Scientist: The target is the HTH LytTR-type domain-containing protein from Emticicia, and the binder is a nanobody. Both chains are numbered sequentially, not by an antibody scheme.
Target sequence: MRELFSEEKVSTADRISELLRDFSAEIKIQKVDLINESINWLSPIQQQQSGKSNFKNRFLVKTGNNILFKNIDEIAYFFAEDKIVYLVSVDAKQYIVDYRLEQLETLLNPHVFYRINRKFFIKIDAIQKVKQLSNNRLQLFLKPHFEQEIFISKDKVKEFKAWLDQ
Starting binder sequence: QVQLVESGGGSVQAGGSLRLSCAASGSFLSIQNGGWYRQAPGKQRELVAAIDGGGLAKYADFVKGRFTISRDNAKNTVYLQMNSLKPEDTAVYYCKARILLPGRPYYLASYWGQGTQVTVSS

Modelled complex:
Amino acid sequence: MRELFSEEKVSTADRISELLRDFSAEIKIQKVDLINESINWLSPIQQQQSGKSNFKNRFLVKTGNNILFKNIDEIAYFFAEDKIVYLVSVDAKQYIVDYRLEQLETLLNPHVFYRINRKFFIKIDAIQKVKQLSNNRLQLFLKPHFEQEIFISKDKVKEFKAWLDQ
Amino acid sequence: QVQLVESGGGSVQAGGSLRLSCAASGSFLSIQNGGWYRQAPGKQRELVAAIDGGGLAKYADFVKGRFTISRDNAKNTVYLQMNSLKPEDTAVYYCKARILLPGRPYYLASYWGQGTQVTVSS
Repeated sequence: MRELFSEEKVSTADRISELLRDFSAEIKIQKVDLINESINWLSPIQQQQSGKSNFKNRFLVKTGNNILFKNIDEIAYFFAEDKIVYLVSVDAKQYIVDYRLEQLETLLNPHVFYRINRKFFIKIDAIQKVKQLSNNRLQLFLKPHFEQEIFISKDKVKEFKAWLDQ
Repeated sequence: QVQLVESGGGSVQAGGSLRLSCAASGSFLSIQNGGWYRQAPGKQRELVAAIDGGGLAKYADFVKGRFTISRDNAKNTVYLQMNSLKPEDTAVYYCKARILLPGRPYYLASYWGQGTQVTVSS
């Protein structure tokens, strides 16, 4: 018997992680598929109702034979590279996620996350600073740092500033 | 300064195997993700395989099942095991890594190796 059942409430995701640890992570694909099916079933409803409070709250990520969880407060931003989407956590670790950025836009709170361009989907807390350029464009600096320069085109500057000031 | 040192390239007959290695020089480095790319003459460079900090891998459709990307965090090294090699796999193979540098809080930098030639003869 596991002592965790008697002392604290655990989330469904935490309980599944514990069960997968008791068996090798490779053995319990059925339990992971059940979680994924539940998430997929809710996604179309969330797409149609922007501004709702029932947004996706965490991501499953894999570390070796283990499945870990990343809560929204652990996420800094997502980026796409070579058809791969990476979750960047606040501690600068990077995890491949099985989502396109377009899908993430429909699953995550648009007051908290903003689609910069085709490459970046960022959380407000990940903004280190915004620099105004002479050509009415903005340069965005993220934490954790990303090596490419990130710009907001001048035709999107007004929308972006409104998003920041909400 | 960080450098990526590639090794393991060379010539092999079709059906053969090669193991490429990409070691990051330096102490206290943390590879956050790694990847192997290839470029054949007259073609654009293309992703072969990528691996994240947790060891989850993604492969290009053309190499899935024959190649395996892996990593050894203690050695700061990323590997590409290439099995069942075909003449079409002939290319220069490049390692790329995103590395978290010590002493600079949350600073990630991308590095490329110099490339290593893989030649597969029929």

Colleague: Structures and outcomes here are all computed: each verdict comes from how a structure prediction model rates the interface, not from a laboratory measurement.

Scientist: Trial 1 is S110A, late in the binder's CDR3. What does S110 do before the change?

Colleague: It makes an H-bond to the target's E147. The mutation is predicted to be helpful, so A110 joins the best design so far. A110 still rests against E147, without the H-bond. Binder R98 already forms a salt bridge with that glutamate, so the serine's polar contact may be dispensable.

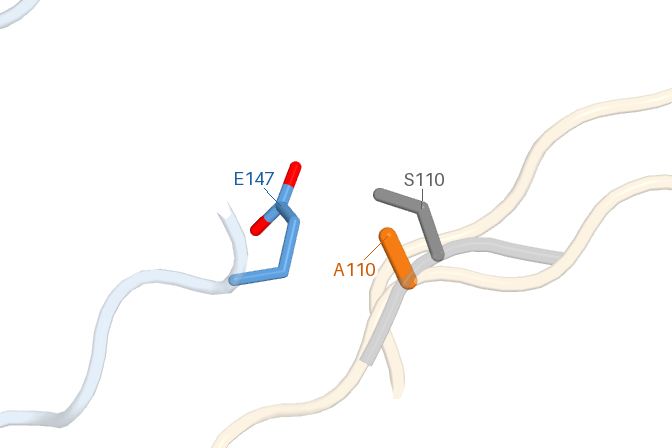
Close-up of S110A, with the old side chain in gray, the new one in orange and the target's E147 in blue. These views use one predicted model apiece and draw its polar contacts as dashes; the description keeps to bonds found in a majority of the models.

Scientist: Trial 2 is P102S, further up CDR3. Does P102 touch the target?

Colleague: Not in any steady way. The swap is predicted to be harmless, and the best design so far keeps P102. S102 doesn't reach the target either, which fits the lack of effect.

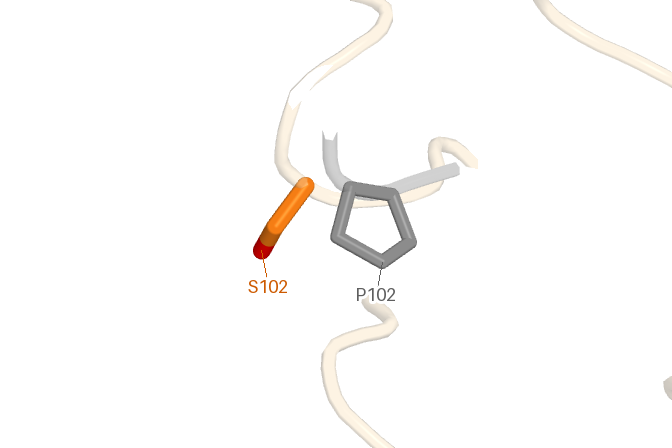
Close-up of P102S, where no target residue is close enough to be drawn.

Scientist: Trial 3 moves to CDR2 with D52Y. D52 lies against the target's Y95 and I96 and H-bonds to the backbone of I96. What does tyrosine do there?

Colleague: It is predicted to be very harmful, and D52 stays. The modelled binder settles in a different pose, with Y52 against the target's E81 and D82. A bulky aromatic probably cannot fit where the small, acidic D52 sat.

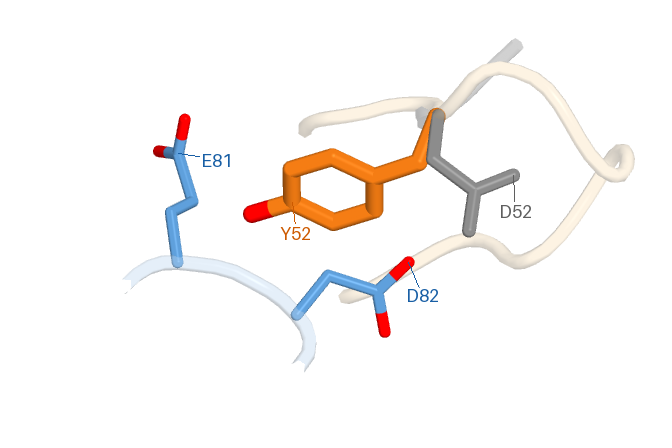
Close-up of D52Y, with the old binder laid onto the new pose and the target's E81 and D82 drawn.

Scientist: Trial 4 pairs two CDR3 mutations, R98F and L100I. R98 packs against the target's F79 and F146 and makes salt bridges with E81 and E147; L100 packs on A92.

Colleague: Together they are predicted to be harmful, so neither is kept. F98 still packs on F79 and F146, and also meets E81 and Q94, while I100 stays on A92. What disappears is the positive charge facing two glutamates, a likely reason for the drop, though the pair doesn't isolate it.

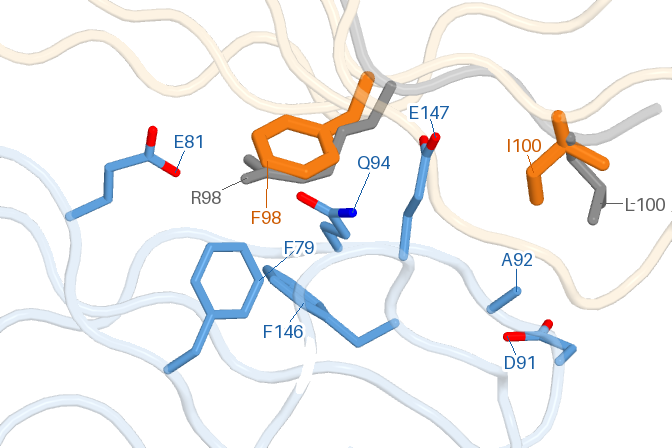
Close-up of R98F and L100I, with the target's F79, E81, D91, A92, Q94, F146 and E147.

Scientist: Trial 5 changes R98 again, this time to valine, alongside G54S in CDR2. G54 pairs backbone to backbone with the target's G64.

Colleague: That combination is also predicted to be harmful, and the best design so far is unchanged. S54 gains an H-bond to the backbone of the target's K62 and packs on T63 and Y95. V98, however, only grazes Q94. Losing both salt bridges probably outweighs what the serine adds, but the two mutations are not separated.

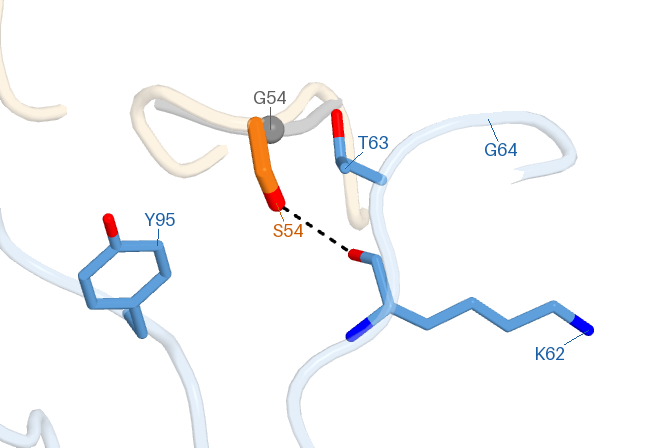
Close-up of G54S, with the target's K62, T63, G64 and Y95.

Scientist: Trial 6 makes three neighboring CDR3 mutations: Y106L, L108F and A109Y. What are the old residues doing?

Colleague: Y106 shares a backbone H-bond with the target's H145, L108 packs on Q94, and A109 has no steady contact. The trio is predicted to be helpful, and all three enter the best design so far. L106 keeps the backbone H-bond and packs on A92 and P144. F108 now covers V88, A92, Q94, P144 and F146, and pairs with H145 through its backbone. Y109 lightly touches E147. The larger aromatic at 108 may contribute much of the gain, but no single mutation can be credited.

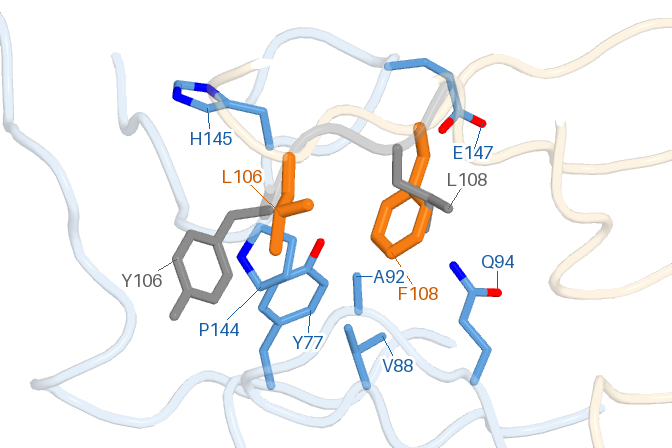
Close-up of Y106L, L108F and A109Y's neighborhood, with the target's Y77, V88, A92, Q94, P144, H145 and E147.

Scientist: Trial 7 tests position 108 alone, with F108M. Does methionine hold on to that broad contact?

Colleague: The change is predicted to be harmless, so the best design so far keeps F108. M108 packs only on the target's Q94 and loses the backbone H-bond to H145, while L106 gains contact with D91. The contacts alone would suggest a cost, and they don't explain why none appears.

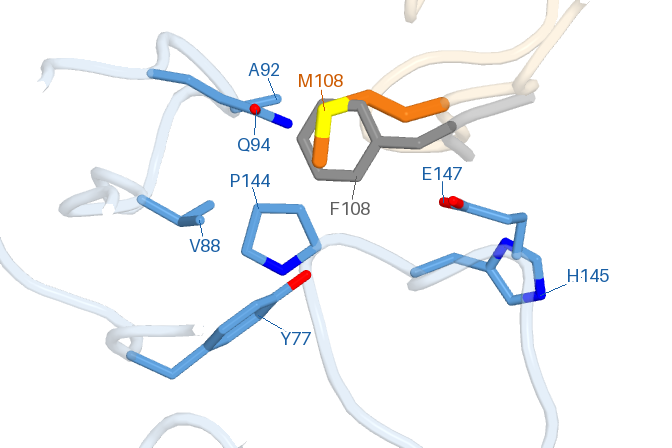
Close-up of F108M, with the target's Y77, V88, A92, Q94, P144, H145 and E147.

Scientist: Trial 8 combines Q32N in CDR1 with D52H in CDR2. Q32 packs on the target's K93 and Q94; D52 has the contacts with Y95 and I96 described earlier.

Colleague: The pair is predicted to be harmful, and both original residues stay. N32 gains H-bonds to the backbones of A92 and Q94. H52 still packs on Y95 and I96 but loses the H-bond to I96's backbone, and F108 lets go of V88 and A92. The lost H-bond at 52 may matter, although the trial cannot assign blame.

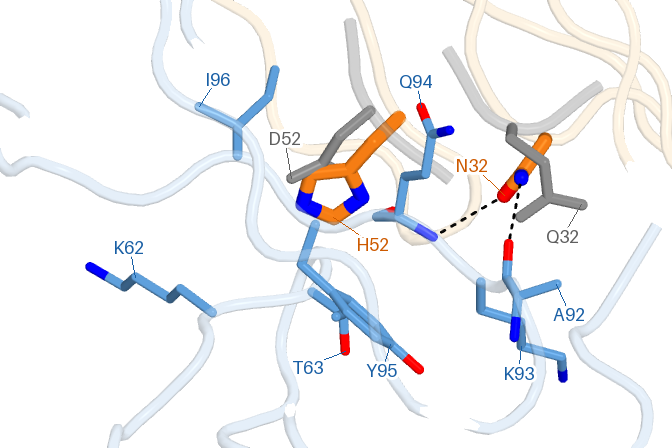
Close-up of Q32N and D52H, with the target's K62, T63, A92, K93, Q94, Y95 and I96.

Scientist: Trial 9 returns to P102S and adds L100T, both in CDR3. L100 still packs on A92, and P102 still touches nothing steadily.

Colleague: This time the result is predicted to be helpful, and both mutations join the best design so far. T100 only brushes A92, and S102 remains free of the target. Meanwhile L106 gains packing on D91 and K143. P102S was harmless alone in an earlier background, so L100T is the likelier contributor, perhaps because a polar residue suits a lightly buried spot better. That remains an inference.

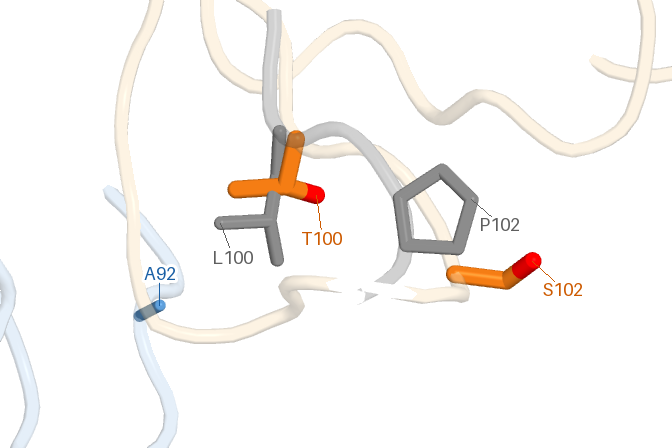
Close-up of L100T and P102S, with the target's A92.

Scientist: Trial 10 is L106R in CDR3 with I51L in CDR2. L106 now packs on the target's D91, K143 and P144 and keeps its backbone H-bond with H145; I51 slightly touches I96.

Colleague: Predicted to be harmful, so L106 and I51 remain. L51 behaves much like I51, but R106 makes only faint contact with A92, P144 and H145, and the backbone H-bond is gone. Placing a positive charge near K143 is a plausible problem.

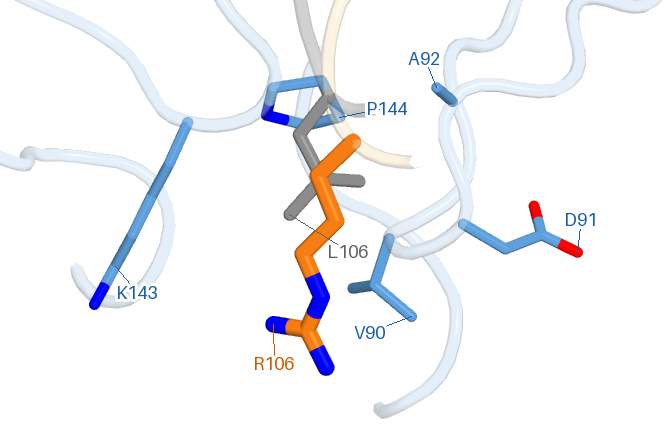
Close-up of L106R, with the target's V90, D91, A92, K143 and P144.

Scientist: Trial 11 is L106Y with F108L. That restores the starting residues at both positions, doesn't it?

Colleague: It does, giving up L106's packing and F108's broad contact with V88, A92, Q94, P144 and F146. The reversal is predicted to be harmful, and the best design so far stands. Y106 and L108 keep only their backbone H-bonds with H145. Less side-chain packing is the likely reason; R98 also ends up near the target's K119, a like charge.

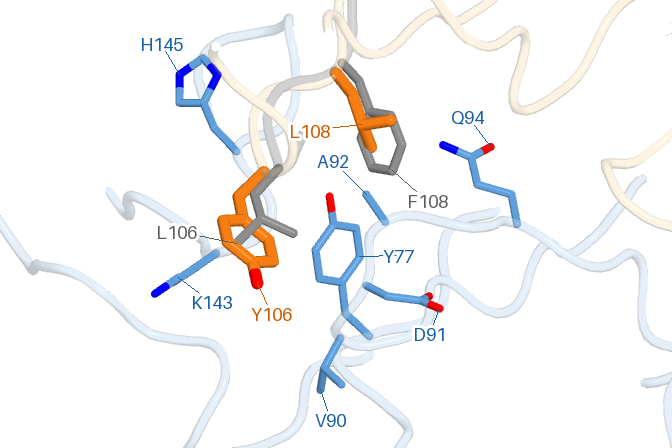
Close-up of L106Y and F108L, with the target's Y77, V90, D91, A92, Q94, K143 and H145.

Scientist: Trial 12 has three mutations: N33M in CDR1, D52S in CDR2 and L106R in CDR3. N33 packs on the target's Y86 and H-bonds to Q94; D52 and L106 have the contacts already given.

Colleague: The set is predicted to be very harmful, and none is carried forward. M33 keeps Y86 but cannot replace the H-bond to Q94. S52 retains all of D52's listed contacts. R106 H-bonds to V90's backbone but loses L106's packing. The losses at 33 and 106 may combine, though their shares are unknown.

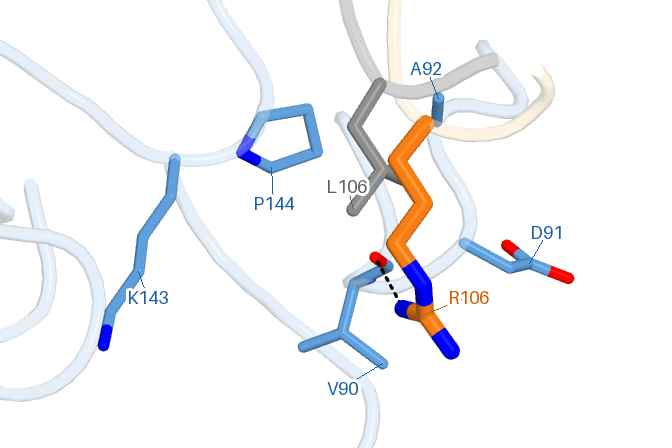
Close-up of L106R, with the target's V90, D91, A92, K143 and P144.

Scientist: Trial 13 puts aromatics at two positions, N33F and I51W. What is at stake there?

Colleague: N33's packing on Y86 and H-bond to Q94, plus I51's light touch on I96. The pair is predicted to be harmful, so N33 and I51 stay. F33 still packs on Y86 but has no H-bond to Q94, and W51 finds no steady contact. Both Q32 and F108 also lose their packing on Q94. Replacing a polar side chain with a nonpolar one beside Q94 probably hurts.

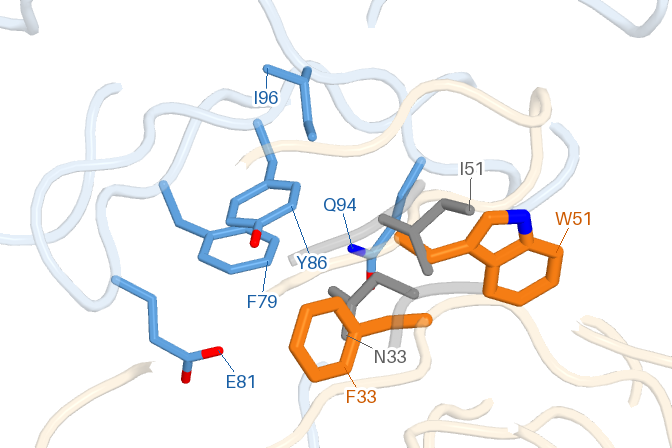
Close-up of N33F and I51W, with the target's F79, E81, Y86, Q94 and I96.

Scientist: Trial 14 is N33R with F108Y. Could a positive charge at 33 use the target's E81, while Y108 keeps the aromatic ring?

Colleague: Both happen in the model, yet the pair is predicted to be very harmful, and the best design so far is unchanged. R33 gains a salt bridge with E81 and H-bonds to Y86 and Q94. Y108 keeps most of F108's packing, loses F146, and H-bonds to A92's backbone. But R98 loses its packing on F79 and F146. Perhaps two arginines crowd each other around E81; the added contacts alone would not predict this result.

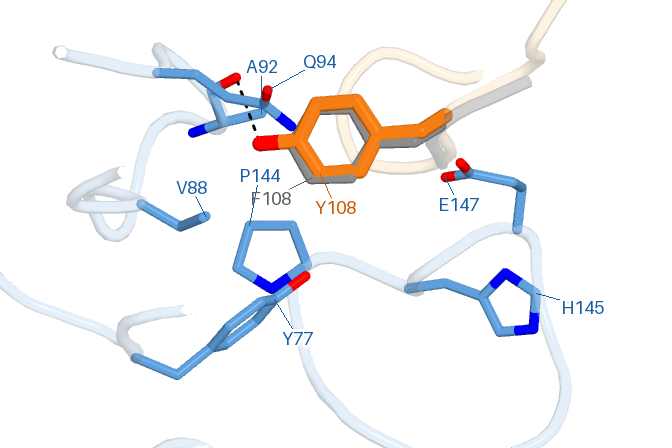
Close-up of F108Y, with the target's Y77, V88, A92, Q94, P144, H145 and E147.

Scientist: Trial 15 is L106Y with F108V, so tyrosine is back at 106 and a smaller nonpolar residue sits at 108.

Colleague: Predicted to be harmful; L106 and F108 are retained. Y106 keeps K143 and the backbone H-bond with H145 but loses D91 and P144. V108 has only a backbone H-bond to H145. Valine is probably too small to replace phenylalanine's packing, though Y106 changes at the same time.

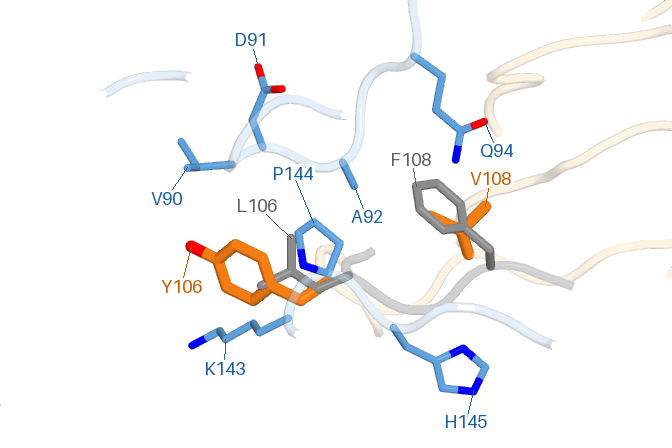
Close-up of L106Y and F108V, with the target's V90, D91, A92, Q94, K143, P144 and H145.

Scientist: Trial 16 joins D52F and L56F in CDR2 with L106S in CDR3. L56 packs on the target's I96. How do the three fare?

Colleague: They are predicted to be very harmful, and all three are dropped. The pose shifts: F52 meets I84, Y86 and I96, F56 packs on K62 and I96, and S106 barely reaches A92, P144 and H145. N33 also loses Y86. Bulk at 52 is a likely culprit, as with D52Y, but small, polar S106 may add to the damage.

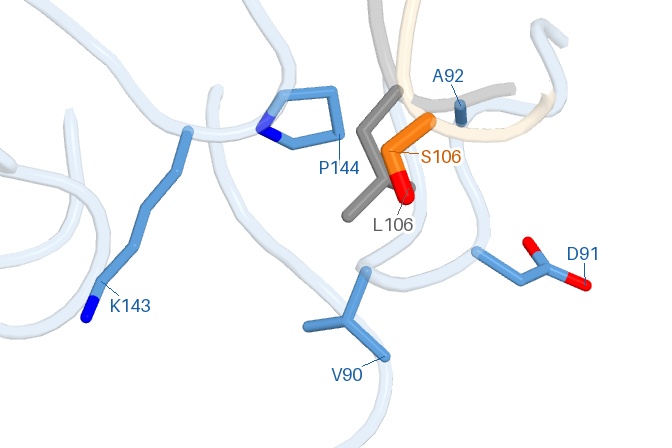
Close-up of L106S, with the target's V90, D91, A92, K143 and P144.

Scientist: Trial 17 is L106F with Y109I. Y109 has only its light touch on E147, so does a larger nonpolar residue at 106 help?

Colleague: No, the pair is predicted to be harmful, and L106 and Y109 stay. F106 keeps D91 and the backbone H-bond with H145 but loses K143 and P144, while I109 has no steady contact. R98 again sits near K119's like charge. Phenylalanine may simply be too large at 106, but Y109I is not ruled out as a cause.

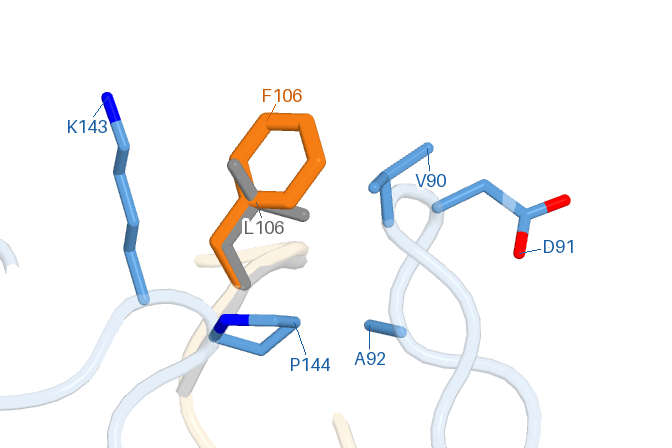
Close-up of L106F, with the target's V90, D91, A92, K143 and P144.

Scientist: So which design is the overall best?

Colleague: The one from trial 9, carrying S110A, Y106L, L108F, A109Y, L100T and P102S. It is predicted to be a large improvement on the start.
Final binder sequence: QVQLVESGGGSVQAGGSLRLSCAASGSFLSIQNGGWYRQAPGKQRELVAAIDGGGLAKYADFVKGRFTISRDNAKNTVYLQMNSLKPEDTAVYYCKARITLSGRPLYFYAYWGQGTQVTVSS

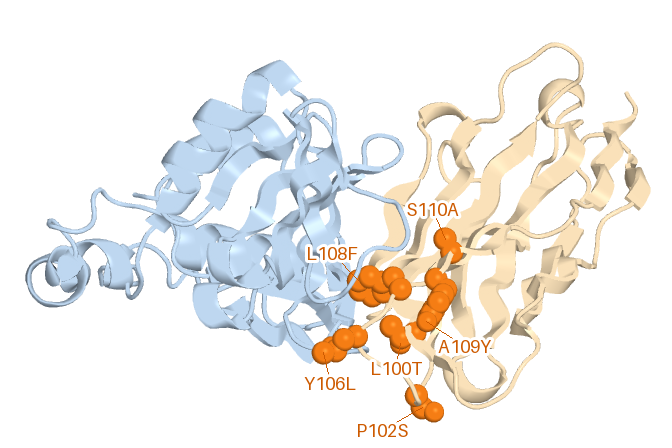
The whole final complex, with the target in pale blue, the binder in pale orange and the side chains that differ from the start as orange spheres.

Scientist: What does this target want from a binder?

Colleague: The predictions favor a positive charge at 98, facing E81 and E147; both uncharged replacements came in harmful pairs. They favor a small, polar residue at 33, beside Y86 and Q94, since M, F and R all appear in harmful combinations. At 52, they favor keeping aspartate: tyrosine alone is very harmful, and H, S and F never appear in a better design.

In CDR3, leucine at 106 suits the patch formed by D91, K143 and P144. R, S, Y and F all fare worse there, always with partner mutations. At 108, phenylalanine offers the broadest packing, yet methionine is harmless, so the aromatic ring isn't strictly required. Alanine is favored at 110, and threonine at 100 looks promising, though it was tested only with P102S.

The main things to avoid are bulk at 52, loss of charge at 98 and arginine at 106. An extra contact is no guarantee either: N33R gains a salt bridge, and its trial is still predicted to be very harmful.